Client: The target is a DUF4783 domain-containing protein from a Saprospiraceae bacterium.

Target sequence: MMRILRICVFLFLSQLASGQNINGVFEAIRKVDLVALNVLFDNKMEYCYDNQIEFVDKTIALKALKAFLERNAPKSMTPMHKGNSKGDDSNFAIAIMESTNGKKFRFYIYAETIQGKTLVQELRIDKVN

Starting nanobody: QVQLQESGGGLVQAGGSLRLSCAASGRTSILRVMGWFRQAPGKEREFVAAIDSKTGETYDADSVKGRFAISRDNAKNTVYLQMNSLKPEDTAVYYCAAGRHNYLSPDPSVYSYWGQGTQVTVSS

Consultant: All structures and effects on binding here are a model's predictions, with nothing measured in a laboratory.

Client: Numbering each chain sequentially, what comes of changing the binder's serine 109 to histidine, in CDR3?

Consultant: It is predicted to be helpful, and becomes the running best. Ser109 rests against the target's Arg106 and makes a backbone hydrogen bond to its Arg124. His109 keeps both contacts and adds a hydrogen bond to Arg106. Its polar ring may simply fit beside that arginine better.

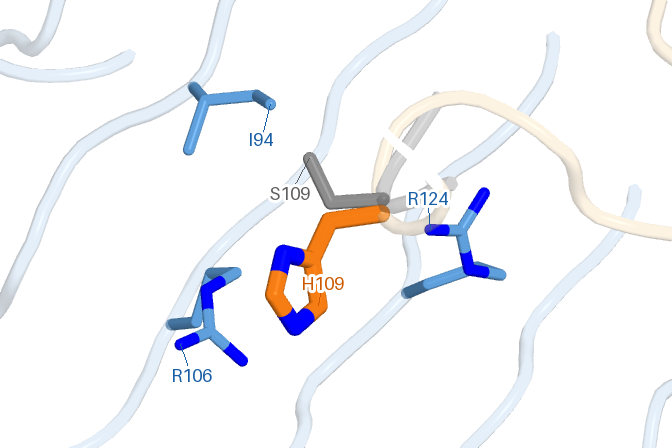
Serine 109 to histidine, with the old side chain gray, the new one orange, and target Ile94, Arg106 and Arg124 blue. Throughout, dashed lines are the polar contacts of just the one model drawn; the description keeps to bonds found in a majority of the models.

Client: What about isoleucine 30 to asparagine, arginine 100 to serine and histidine 109 to tryptophan?

Consultant: By the model, this design is far less likely to bind. Ile30 in CDR1 only grazes target Glu46, but Arg100 in CDR3 forms a salt bridge with it, lies against target Tyr110 and hydrogen-bonds to target Gln121. Losing that charge is a plausible cause, though the variant cannot be placed reliably and no substitution is isolated.

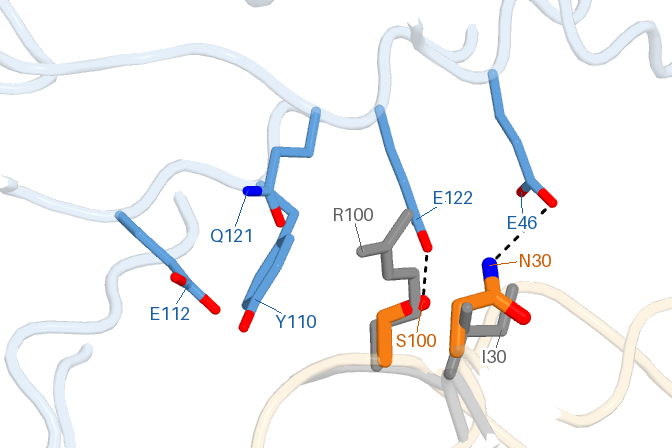
Arginine 100 to serine and isoleucine 30 to asparagine, with target Glu46, Tyr110 and Gln121.

Client: And tyrosine 111 to glutamine, in CDR3?

Consultant: That is predicted to be very harmful. Either residue only brushes target Arg124, and the binder even gains contacts through Arg100 and His101, so the contacts do not explain it. Perhaps an aromatic ring here supports the loop's shape.

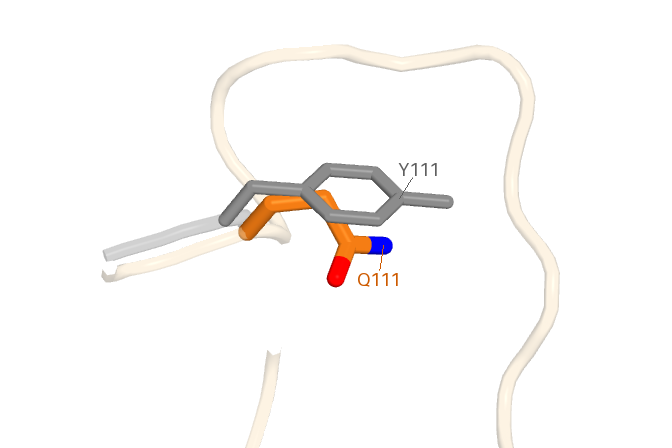
Tyrosine 111 to glutamine, with no target residue near enough to draw.

Client: How do serine 53 to leucine, asparagine 102 to aspartate and histidine 109 to glutamate fare?

Consultant: Together they are predicted to be harmful. Position 53, in CDR2, has no stable target contact either way. Glu109 forms a salt bridge with target Arg106, while Asp102 in CDR3 stays against target Asn91 but loses a hydrogen bond to the backbone of target Asp89. Aspartate lacks asparagine's donor group, which may matter, but the blame cannot be assigned.

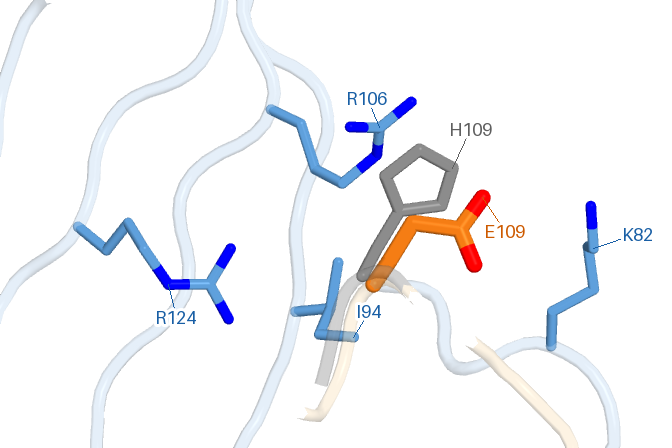
Histidine 109 to glutamate, with target Lys82, Ile94, Arg106 and Arg124.

Client: What does arginine 100 to asparagine do?

Consultant: It makes the nanobody much less likely to bind, by the model. Asn100 still lies against target Tyr110 and hydrogen-bonds to the target's Asn91, Tyr108 and Glu122, but gives up the Glu46 salt bridge and the Gln121 bond. This suggests that short, neutral side chains cannot replace a long, positive one here.

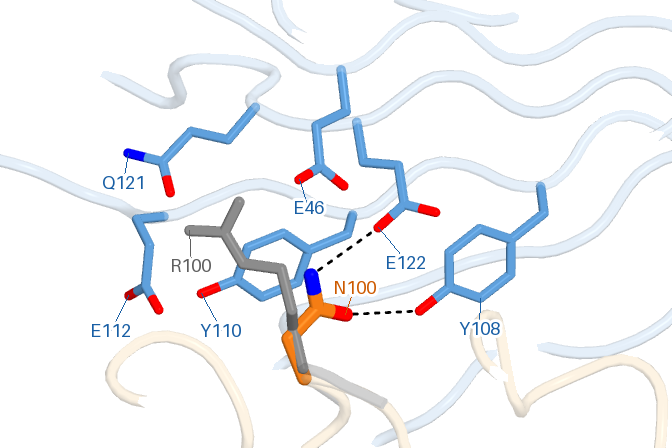
Arginine 100 to asparagine, with target Glu46, Tyr108, Tyr110 and Glu122.

Client: Suppose we change tyrosine 103 to glutamate and histidine 109 to alanine?

Consultant: The pair is predicted to be harmless but no gain, so it is not kept. In CDR3, Glu103 retains tyrosine's contact with target Phe92 and trades target Asn84 for Ser85. Ala109 loses the hydrogen bond to target Arg106, while binder Asn102 gains one to the backbone of target Asn91. The Arg106 bond seems dispensable, unless the effects cancel.

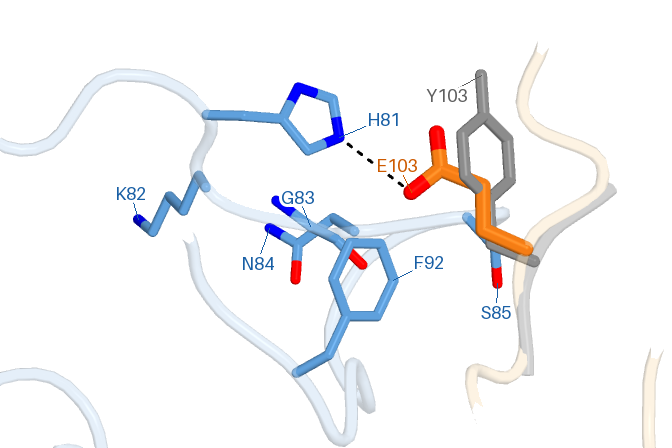
Tyrosine 103 to glutamate, with target Asn84, Ser85 and Phe92.

Client: What of histidine 109 to tryptophan, tyrosine 111 to tryptophan and serine 112 to tryptophan?

Consultant: This trial is predicted to be harmful. Trp109 lies against the target's Met80, Ile94 and Arg106 without histidine's hydrogen bonds, and Trp111 stays peripheral. Trp112 replaces serine's hydrogen bonds to target Glu122 and Arg124 with broad packing and a bond to target Glu46. Meanwhile the binder's Arg27 and Arg100 both lose their Glu46 salt bridges, so the added bulk may displace more valuable contacts.

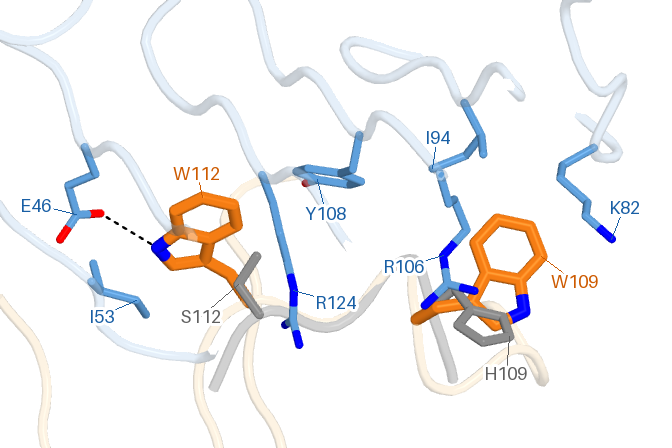
Serine 112 to tryptophan and histidine 109 to tryptophan, with target Glu46, Ile53, Ile94, Arg106 and Arg124.

Client: And histidine 109 to glutamate with tyrosine 111 to tryptophan?

Consultant: By the model, that is about as likely to bind, and the running best stands. Glu109 keeps the packing against target Arg106 and the backbone bond to target Arg124, but has no hydrogen bond or salt bridge to Arg106. Trp111, like tyrosine, hardly reaches Arg124. Its tolerance, where glutamine fares badly, fits a structural role for the ring.

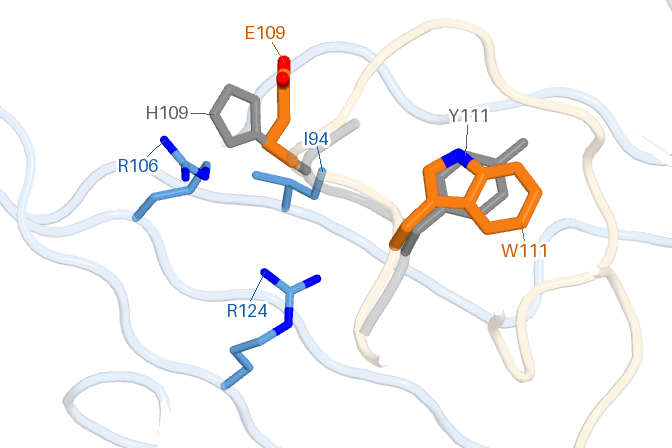
Histidine 109 to glutamate and tyrosine 111 to tryptophan, with target Ile94, Arg106 and Arg124.

Client: How about histidine 109 to glutamine?

Consultant: The substitution is predicted to be harmful. Gln109 makes the same kinds of contact with target Arg106 and Arg124 as histidine, leaving the difference unexplained. A hydrogen bond to Arg106 is apparently not enough to account for histidine's advantage.

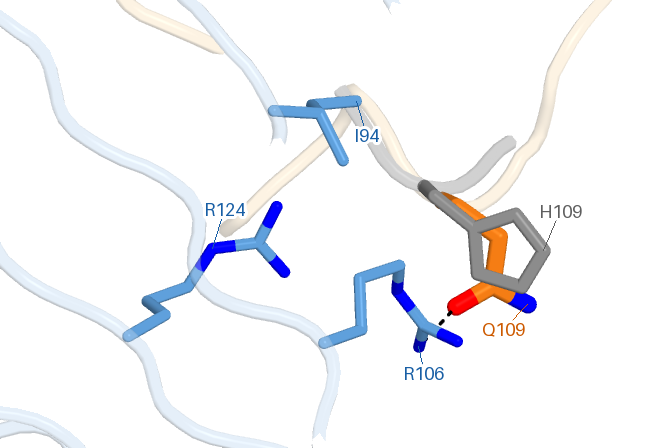
Histidine 109 to glutamine, with target Ile94, Arg106 and Arg124.

Client: What happens with tyrosine 103 to valine and serine 112 to threonine?

Consultant: The design is more likely to bind, by the model, and both join His109 in the running best. Val103 lets go of target Asn84 but still meets target Phe92. Thr112 preserves the hydrogen bonds to target Glu122 and Arg124 and adds packing against Glu122, plausibly through its extra methyl group. Binder Asn102 also engages target Ser85. Either substitution could be responsible.

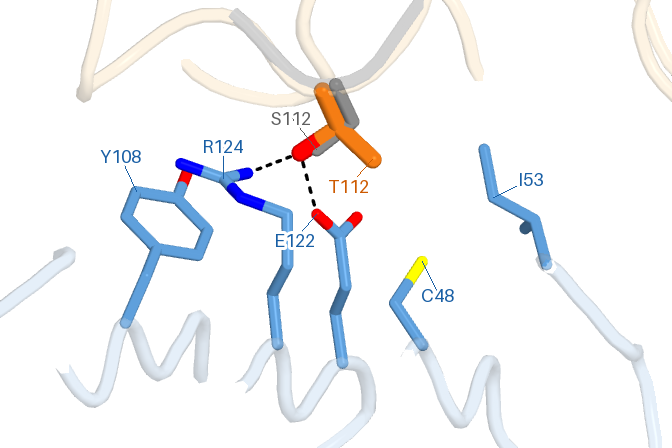
Serine 112 to threonine, with target Tyr108, Glu122 and Arg124.

Client: And valine 103 to tyrosine with histidine 109 to phenylalanine?

Consultant: That combination is predicted to be harmful. Tyr103 keeps the contact with target Phe92. Phe109 spreads across the target's Ile94, Arg106, Phe107, Tyr108 and Asp126, but loses the Arg106 hydrogen bond. Binder Asn102 shifts from target Ser85 back to Asp89 and Asn91, so the wider packing may come with a poorer loop arrangement.

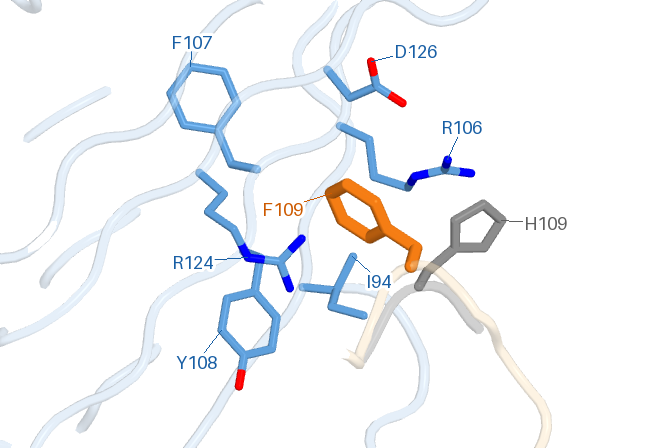
Histidine 109 to phenylalanine, with target Ile94, Arg106, Phe107, Tyr108 and Asp126.

Client: What about valine 110 to phenylalanine and tyrosine 113 to phenylalanine, both in CDR3?

Consultant: They leave the design far less likely to bind, by the model. Phe110 extends from target Phe92 to His81 and Ile94, while Phe113 keeps target Ile53 and also meets Glu46. Binder Arg100 gains a salt bridge to target Glu122, but Asn102 loses its hydrogen bond to target Ser85. Crowding at 110 or the missing hydroxyl at 113 could be the cause.

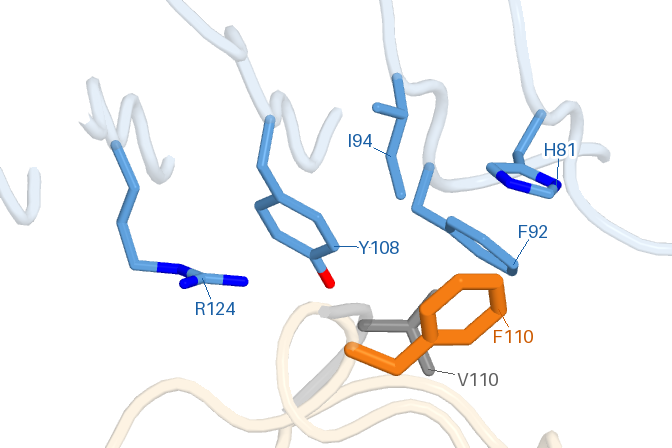
Valine 110 to phenylalanine, with target His81, Phe92 and Ile94.

Client: How does arginine 27 to tyrosine do alongside tyrosine 113 to phenylalanine?

Consultant: It is predicted to be very harmful. Arg27, in CDR1, pairs with target Glu46 and leans on target Phe55, whereas Tyr27 finds no lasting contact. Phe113 only skims target Ile53 and Glu46, and binder Arg100 loses its Glu46 salt bridge too. Leaving that acid unpaired probably hurts, although Phe113 is also suspect, since both designs carrying it fare badly.

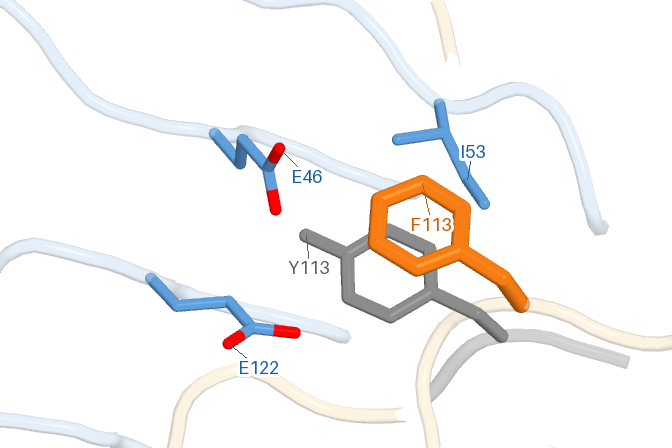
Tyrosine 113 to phenylalanine, with target Glu46, Ile53 and Glu122.

Client: What follows from arginine 100 to lysine, serine 105 to aspartate and aspartate 107 to asparagine?

Consultant: These CDR3 substitutions are predicted to be helpful, and all enter the running best. Lys100 keeps the salt bridge to target Glu46, the packing against Tyr110 and the bond to Gln121's backbone, though not the one to its side chain. Ser105 and Asp107 have little or no target contact, while Asp105 hydrogen-bonds to target His81 and Asn107 settles against it. Engaging His81 while preserving the charge at 100 may explain the shared gain.

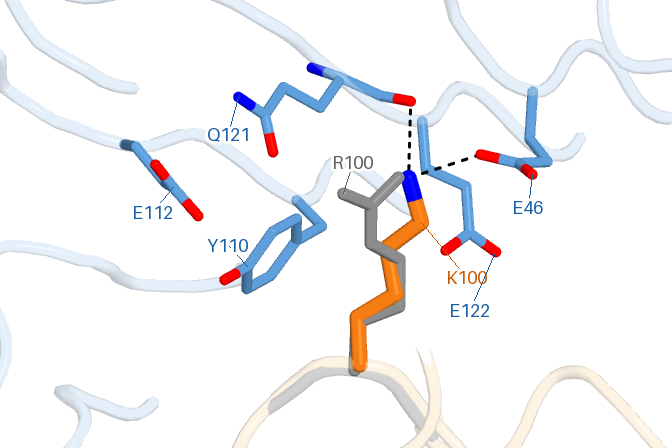
Arginine 100 to lysine, with target Glu46, Tyr110 and Gln121.

Client: And asparagine 102 to threonine?

Consultant: It is predicted to be harmless, without improving on the running best. Thr102 keeps a hydrogen bond to target Ser85 but drops asparagine's other contacts with Ser85 and Lys86. New packing of binder Val103 against target Gly83, and of binder Thr112 against target Arg124, may compensate.

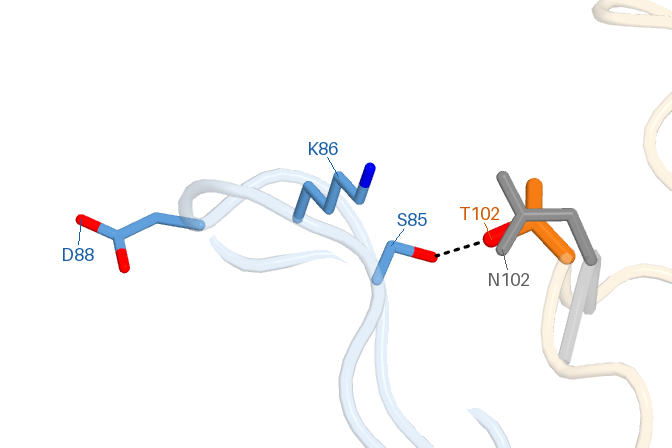
Asparagine 102 to threonine, with target Ser85, Lys86 and Asp88.

Client: Which design is best overall?

Consultant: The one carrying Lys100, Val103, Asp105, Asn107, His109 and Thr112. By the model, it is far more likely to bind than the starting nanobody, and its interface is predicted with confidence.

Final sequence: QVQLQESGGGLVQAGGSLRLSCAASGRTSILRVMGWFRQAPGKEREFVAAIDSKTGETYDADSVKGRFAISRDNAKNTVYLQMNSLKPEDTAVYYCAAGKHNVLDPNPHVYTYWGQGTQVTVSS

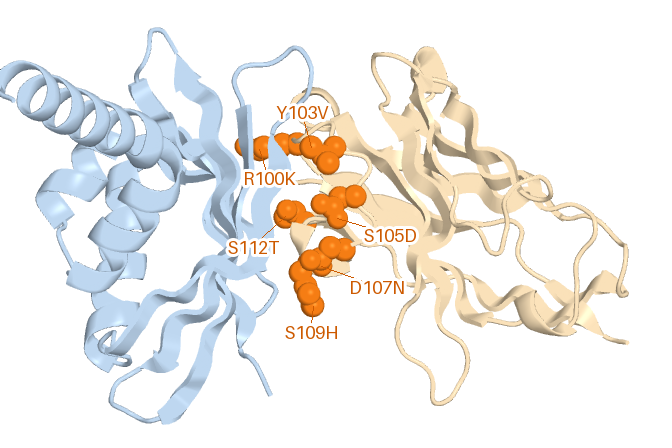
The final complex, with the target pale blue, the binder pale orange and side chains that differ from the start as orange spheres.

Client: What does this target want from a binder?

Consultant: The predictions favor long, positive side chains at binder positions 27 and 100, both paired with target Glu46, with the clearest evidence at 100. Binder Arg32 adds a salt bridge to target Asp88, though no trial varies it. Around target Phe92, they favor the binder's His101 and compact valines at 103 and 110. Polar binder residues complete the interface: a hydrogen-bonding side chain at 102 for target Ser85, Asp105 and Asn107 for His81, histidine at 109 for Arg106, and a small hydroxyl-bearing residue at 112 for Glu122.

They also favor keeping an aromatic at binder position 111 and tyrosine at 113. Avoid removing the positive charges near target Glu46, and be wary of large aromatics at binder positions 109, 110 and 112, since designs carrying them are predicted to be less likely to bind even when they touch more of the target.